# Mutations in a minibinder against a VapC family toxin

The target is a VapC family toxin of a type II toxin-antitoxin system from Bacteroidota.

Target sequence: MGLNKFKSQEVFLDTAPLIYFIEGNTVYQDKLLKLFTAYDKGDFSFISSTLTLLEVLVQPMKMNRLDLVEQYKRVLSEASGIILVEVTTAVAVKAAELRAKYGLKTPDAIQVATAVTHGAKYFLTNDLRLKTVKEIITVTPNEL

Starting binder sequence: DEEEEERRRLERLGEQFLKGSRVLRPLIFLRFVVQGQYEFFREYIRRKGREDDFDRYVRDFFSR

Predicted structure:
């Protein structure tokens, strides 16, 4: 039921659901495994942003784990089929509009603006506050 | 108990790696490495008789 809404749609994958899958969040891991399994079968497509890449790289860089840095880069930019959208001028302008309208913090505004400007139908995140944004349908892992 | 449930979760991930294709394999591989569970993963692959598939994946993953 929860994943049927995604069929044939484009979904923006925010940082937290991805991290929860990679770092083994026990609350969400069964649902996230089902999500990524459906994606692997071709049921829907993911996009994300280069900000997501930034966010996942910080901790391994702080730990001097260059092997993990390269693995994250490879998965997100090459191997996964997830399209990483750059934060362009158009995205930045849209992010400013969303931030002004909804009071979003800058990282959230960038992520939602990226999703909106590139036509994603759903925004998958763990942040319930983003459900206030009317320009996109926000879904959390609990709803999957 | 909680240790047994975690083992079952890890076994399900291992199974999905063996069934998965272009997207799921890299994500599951990364999860096992990040969580320090690579030895469990290797042993699961060995128990399933799939070391050749795994070795091929590792070579391909690291050769790019």

All structures here are predicted, and every binding outcome is computed from them rather than measured.

## Trial 1: R22V/D60W

If we make R22V/D60W, do we lose affinity? No, predicted affinity stays about the same. Binder position 22 only grazes the target as either arginine or valine. Binder W60 lies against target R74 and A79, replacing a backbone hydrogen bond to R74. The starting design remains the running best.

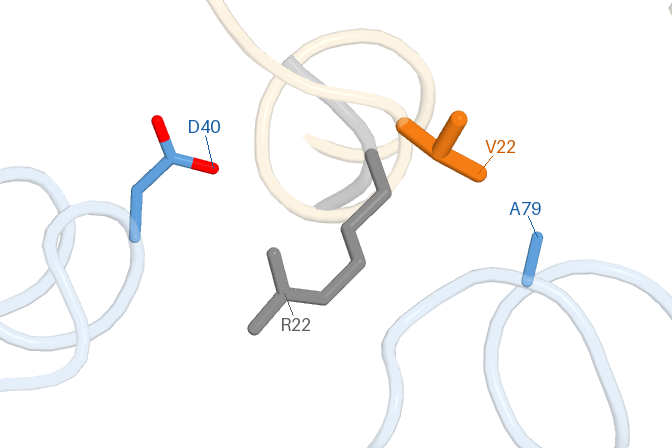
R22V, with the old side chain in gray, the new one in orange and target D40 and A79 in blue. Dashes in these pictures mark polar contacts in a single prediction; the text follows the consensus of the predictions, so the two can differ.

## Trial 2: R9L/G20N

Following R9L/G20N, how does the binder compare with the running best? It is predicted to bind comparably. In the binder's first helix, L9 rests on target Q29 as arginine did, while N20 in the following loop finds no lasting partner. Neither mutation is kept.

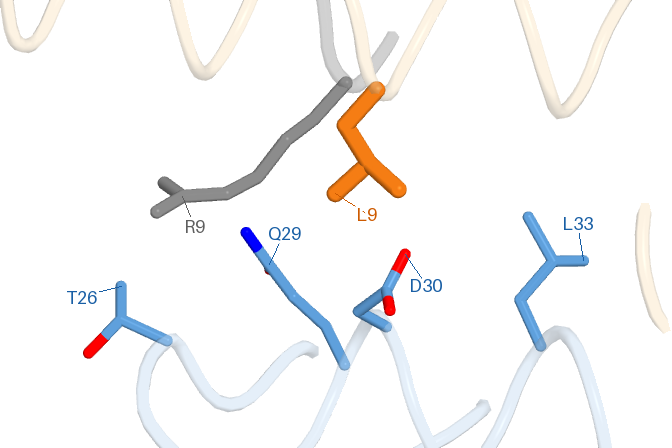
R9L beside target T26, Q29, D30 and L33.

## Trial 3: I28R

Does I28R weaken or strengthen the association with the target? It greatly weakens the predicted association and is dropped. I28, in the binder's second helix, only brushes target F21. A long, charged side chain may be hard to fit beside that ring, but the variant cannot be placed reliably on the target, so contacts cannot settle the cause.

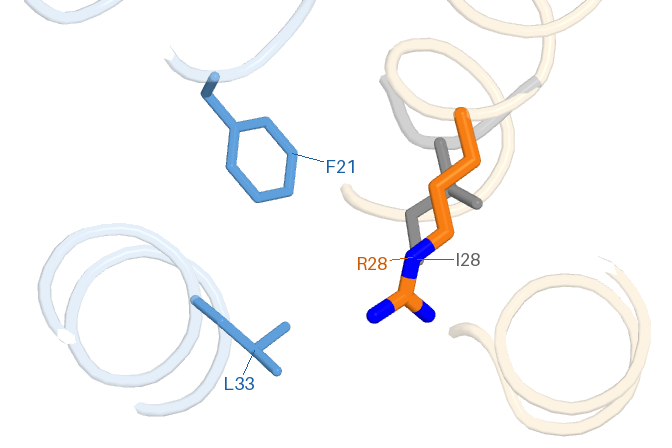
I28R with target F21 and L33.

## Trial 4: V23F/F62Y

Can you tell me whether V23F/F62Y improves or worsens binding? It improves predicted binding by a large margin. Early in the second helix, binder V23 touches target Y39 and S80. F23 keeps both and also reaches target F36, V75 and I82, while binder Y62 makes no consistent contact in this structure.

The larger ring plausibly fills a hydrophobic pocket that valine leaves partly empty, though neither mutation is tested alone. Both carry forward in the new running best.

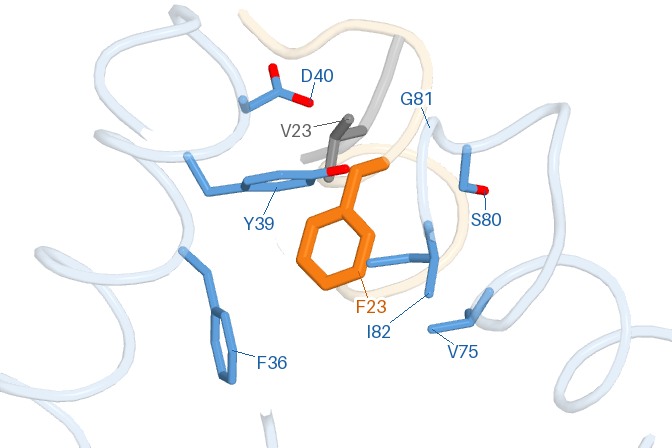
V23F among target F36, Y39, V75, S80 and I82.

## Trial 5: R31A

Is R31A something I'd regret ordering? No, it improves predicted binding. Binder R31, in the second helix, lies against target F21 and I22 and hydrogen-bonds to target Q29 and the F21 backbone. Alanine keeps only the I22 contact. Arginine's bulk, or the cost of burying its charge, may outweigh the bonds it makes. R31A joins the running best.

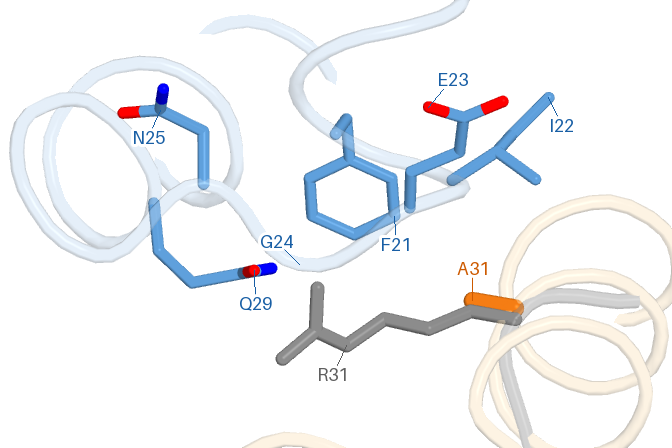
R31A near target F21, I22, E23 and Q29.

## Trial 6: R12S/R22T

If we make R12S/R22T, does affinity fall? No, it is expected to hold about level. Binder position 12 gives up its salt bridge to target D30, and position 22 loses its backbone hydrogen bond and most of its contact with target S80. Neither arginine appears essential. The running best is unchanged.

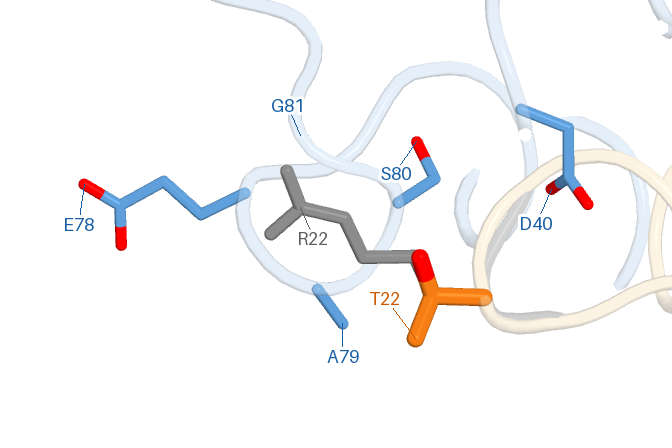
R22T with target D40, A79 and S80.

## Trial 7: P26D/A31S

Following P26D/A31S, how does binding compare with the running best? It is predicted to be better. Binder P26 leans on target R74, whereas D26 lies against target V75 and hydrogen-bonds to S80. Binder S31 keeps the contact with target I22 and adds hydrogen bonds to target Q29 and the backbone of F21 and I22. The backbones of binder F23 and target S80 also form a hydrogen bond.

Short polar side chains seem to reach these partners without crowding them, although the gain cannot be divided between the two. Both enter the running best.

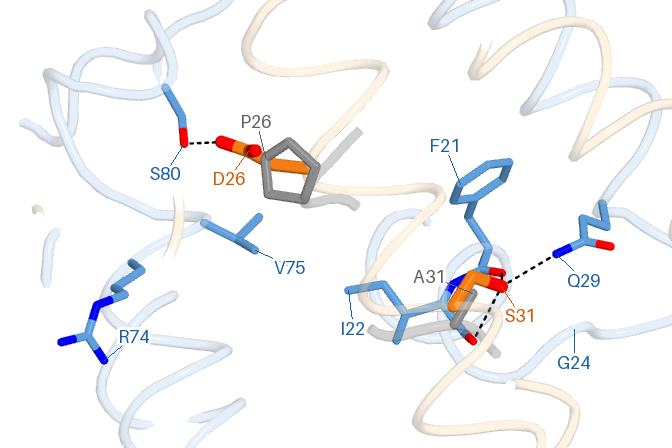
A31S and P26D with target F21, I22, Q29, R74, V75 and S80.

## Trial 8: L30M

Does L30M weaken or strengthen the association? It does neither in the prediction, and leucine stays. Like leucine, binder M30 sits against target I22, Y72 and V75. It adds target Q71, while binder L27 and V34 lose some packing. This patch seems to accept another hydrophobic side chain of similar size.

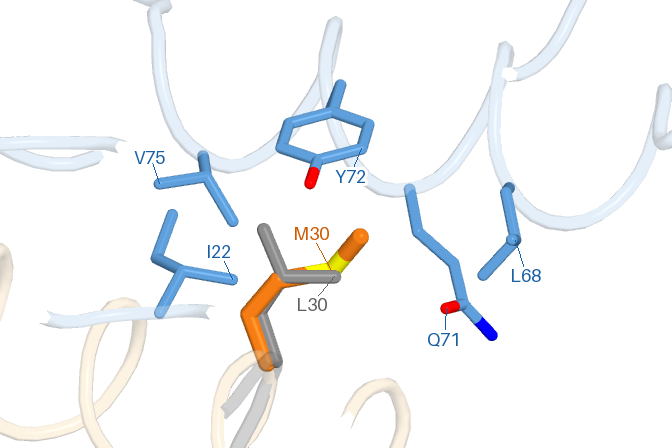
L30M among target I22, Q71, Y72 and V75.

## Trial 9: L24K/L30N

Does L24K/L30N improve or worsen binding? It sharply worsens predicted binding and is discarded. Binder K24 still touches target F36 and gains a hydrogen bond to T37, but binder N30 loses target I22 and Y72. Both mutations put polar groups where leucine covered hydrophobic surface, so either could be responsible.

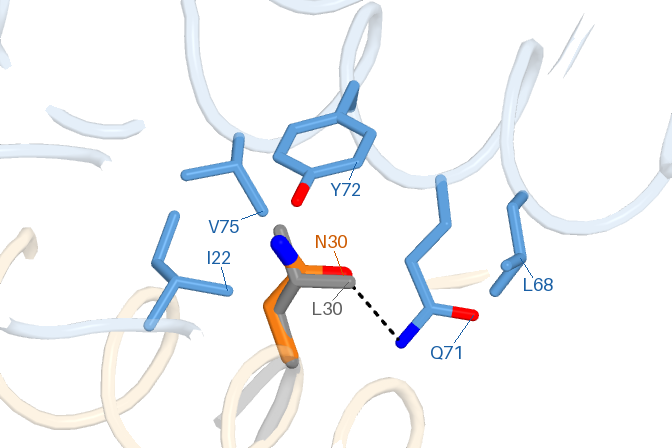
L30N with target I22, Q71, Y72 and V75.

## Trial 10: D26N/Q35H

Would I regret ordering D26N/Q35H? Probably, as predicted binding is far worse. Binder N26 keeps the hydrogen bond to target S80 but lacks a negative charge near target R74. Binder H35 trades glutamine's contact with target G24 for hydrogen bonds to the backbone of target I22 and E23. The backbone bond between binder F23 and target S80 disappears. Lost charge or the rigid ring may be the cause, and neither mutation is kept.

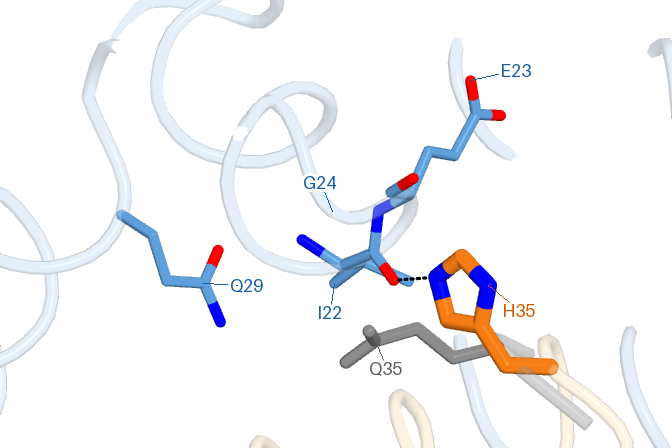
Q35H beside target I22, E23, G24 and Q29.

## Trial 11: R9K/D26L

If we make R9K/D26L, do we lose affinity? Yes, computed affinity falls, so the running best stands. Binder K9 hydrogen-bonds to the backbone of target T26 instead of to Q29. Binder L26 touches target R74 and V75, but its side chain cannot bond to S80. The bonds from binder R22 and F23 to the nearby target backbone also go, which suggests a disturbed polar network.

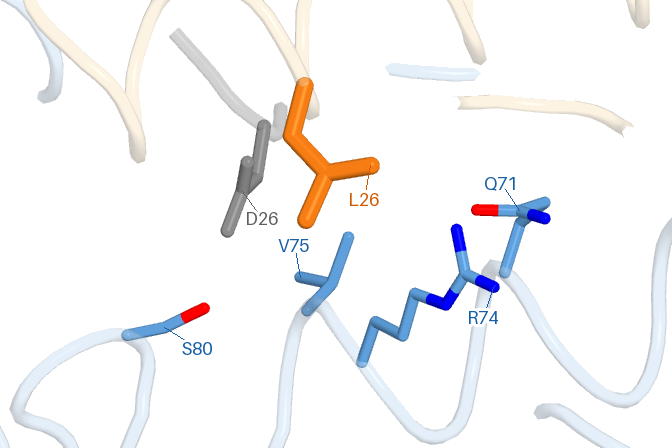
D26L near target Q71, R74, V75 and S80.

## Trial 12: Q35Y

Following Q35Y, how does the binder compare with the running best? It is predicted to bind far worse, and glutamine stays. Binder Q35 rests on target E23 and G24, while tyrosine shifts to I22 and E23. A helical turn away, binder S31 loses its hydrogen bonds to target F21 and Q29. The ring may be too bulky to let this end of the helix settle.

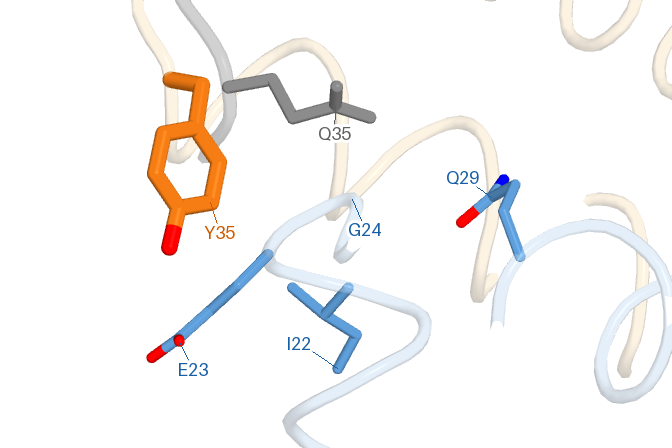
Q35Y with target I22, E23, G24 and Q29.

## Trial 13: D26I

Does D26I weaken or strengthen the association? It weakens the modelled association and is not kept. Binder I26 touches target R74 and V75, but the hydrogen bonds to target S80 from binder position 26 and the F23 backbone are lost. This lone mutation echoes trial 11 and suggests that hydrophobic contact cannot replace aspartate's polar interactions.

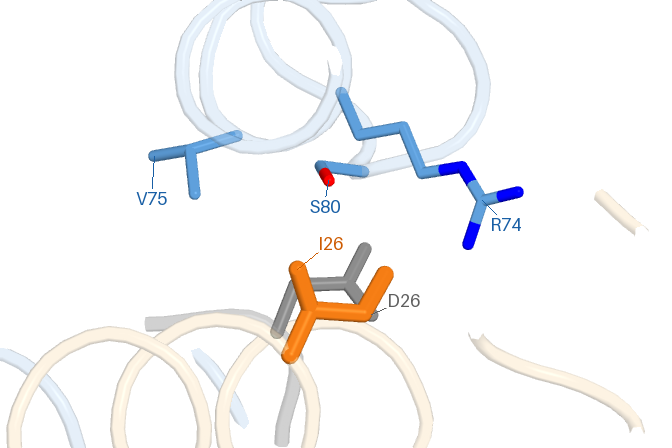
D26I beside target R74, V75 and S80.

## Trial 14: R9Y/R22V

Can you tell me whether R9Y/R22V improves or worsens binding? Neither, as the prediction looks neutral. Both binder positions exchange a hydrogen bond for packing, Y9 against target Q29, D30 and L33, and V22 against target S80. These positions again appear tolerant, and the running best stays.

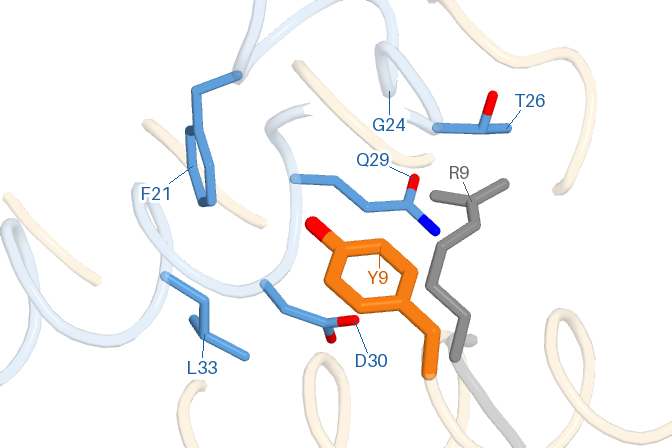
R9Y with target Q29, D30 and L33.

## Trial 15: R12Y/R64N

Is R12Y/R64N an order I'd regret? Probably, since predicted binding gets worse. Binder Y12 swaps the salt bridge with target D30 for contact with L33. At the binder's C-terminus, N64 loses arginine's contact with target A79 and hydrogen bond to S80. Losing the salt bridge is tolerated in trial 6, which hints at position 64 without clearing the tyrosine. Both mutations are dropped.

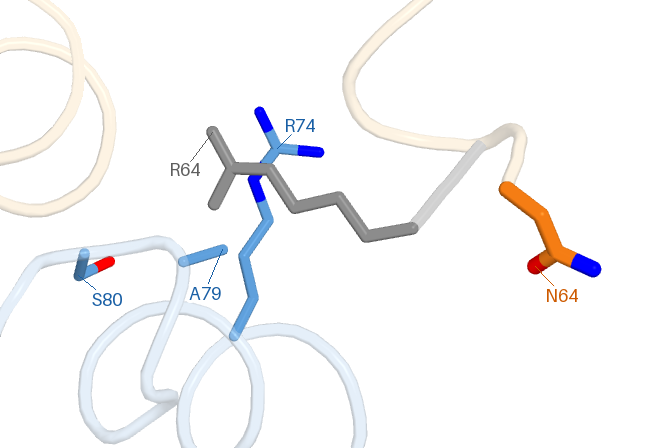
R64N with target R74, A79 and S80.

## Trial 16: L13F/R22V

If we make L13F/R22V, do we lose affinity? Yes, predicted affinity falls, and the pair is set aside. Binder F13 keeps target F21 and L33 but loses Q29, and binder S31 loses its bonds to the target backbone. Binder V22 again trades a bond to target A79 for contact with S80. Since R22V appears in two neutral variants, crowding by phenylalanine is the likelier, though unproven, cause.

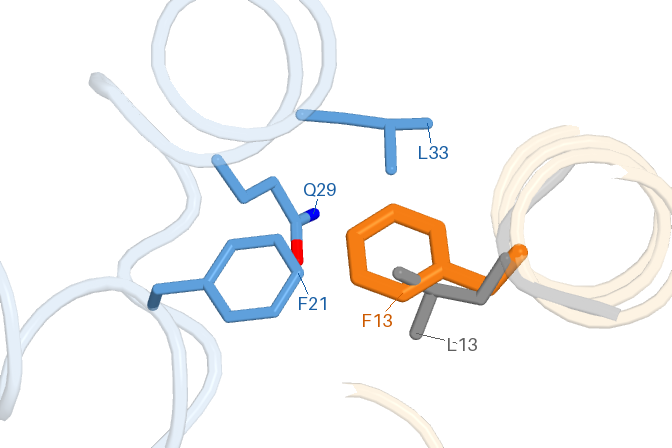
L13F beside target F21, Q29 and L33.

## Trial 17: L24D/Q35L

Following L24D/Q35L, how does binding compare with the running best? It is predicted to be far worse. Binder D24 loses leucine's contact with target F36 and brings a negative charge close to target D40. Binder L35 keeps target E23 but loses G24. Charge repulsion and lost packing may both contribute, and neither mutation carries forward.

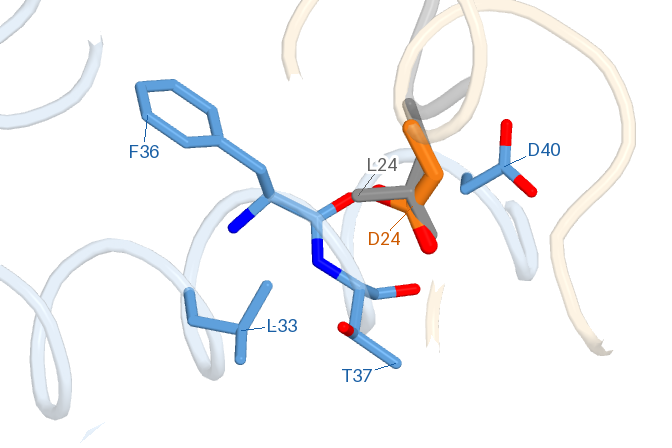
L24D near target L33, F36, T37 and D40.

## Trial 18: V33Q

Does V33Q weaken or strengthen the association? It is predicted to do neither. Binder V33 only skims target L68 and Q71. Glutamine adds a hydrogen bond to Q71, but at the edge of an interface such a bond may merely replace one to water. Valine stays.

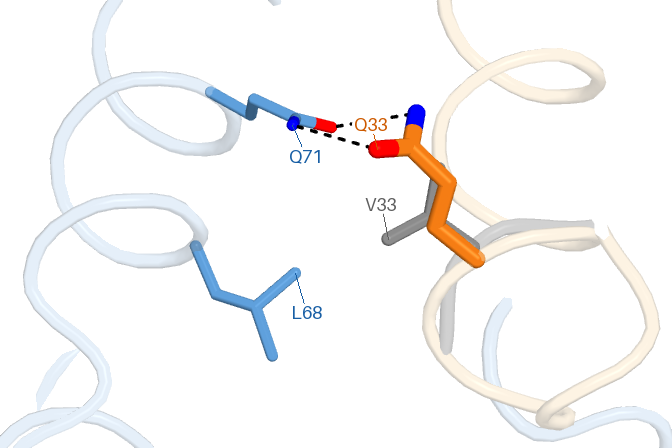
V33Q with target L68 and Q71.

## Trial 19: R12W/L27E

Would I regret ordering R12W/L27E? Probably, as binding is expected to worsen. Binder W12 loses the salt bridge to target D30. Binder L27 nestles among target F21, I22, F36 and V75, and glutamate keeps only F21 and F36. Burying a charge there is a plausible cost, though the tryptophan may contribute. The running best stands.

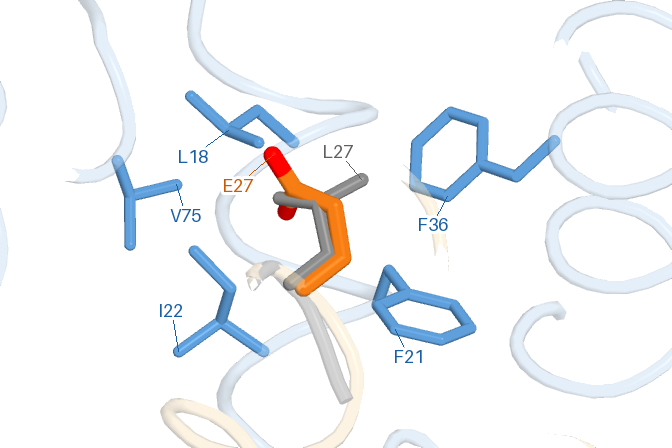
L27E among target L18, F21, I22, F36 and V75.

## The resulting design

The overall best is the design from trial 7. It carries V23F/P26D/R31S/F62Y and is predicted to bind far better than the start, with a confidently modelled interface.

Final binder sequence: DEEEEERRRLERLGEQFLKGSRFLRDLIFLSFVVQGQYEFFREYIRRKGREDDFDRYVRDFYSR

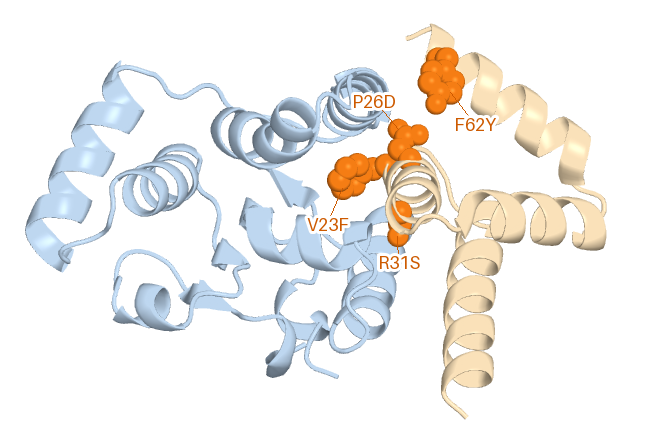
The whole final complex, with the target in pale blue, the binder in pale orange and side chains that differ from the start as orange spheres.

## What this target wants from a binder

The predictions favor a hydrophobic face on the binder's second helix. Phenylalanine at 23 reaches the pocket around target F36, Y39 and I82, while leucines at 24, 27 and 30 cover target F21, I22, F36, Y72 and V75. Methionine also serves at 30.

Around that face they favor polar binder residues: aspartate at 26 to bond with target S80, a small residue such as serine at 31 beside the target backbone, and glutamine at 35. Binder L13, Y62 and R64 are worth retaining, although their support, like that for positions 23, 24 and 27, comes from paired mutations. Binder positions 9, 22 and 33 appear tolerant.

The predictions argue against arginine at binder position 28 or 31, branched hydrophobic residues at 26 and bulky rings at 35. Paired mutations also caution against charge at 24 or 27 and a short polar residue at 30.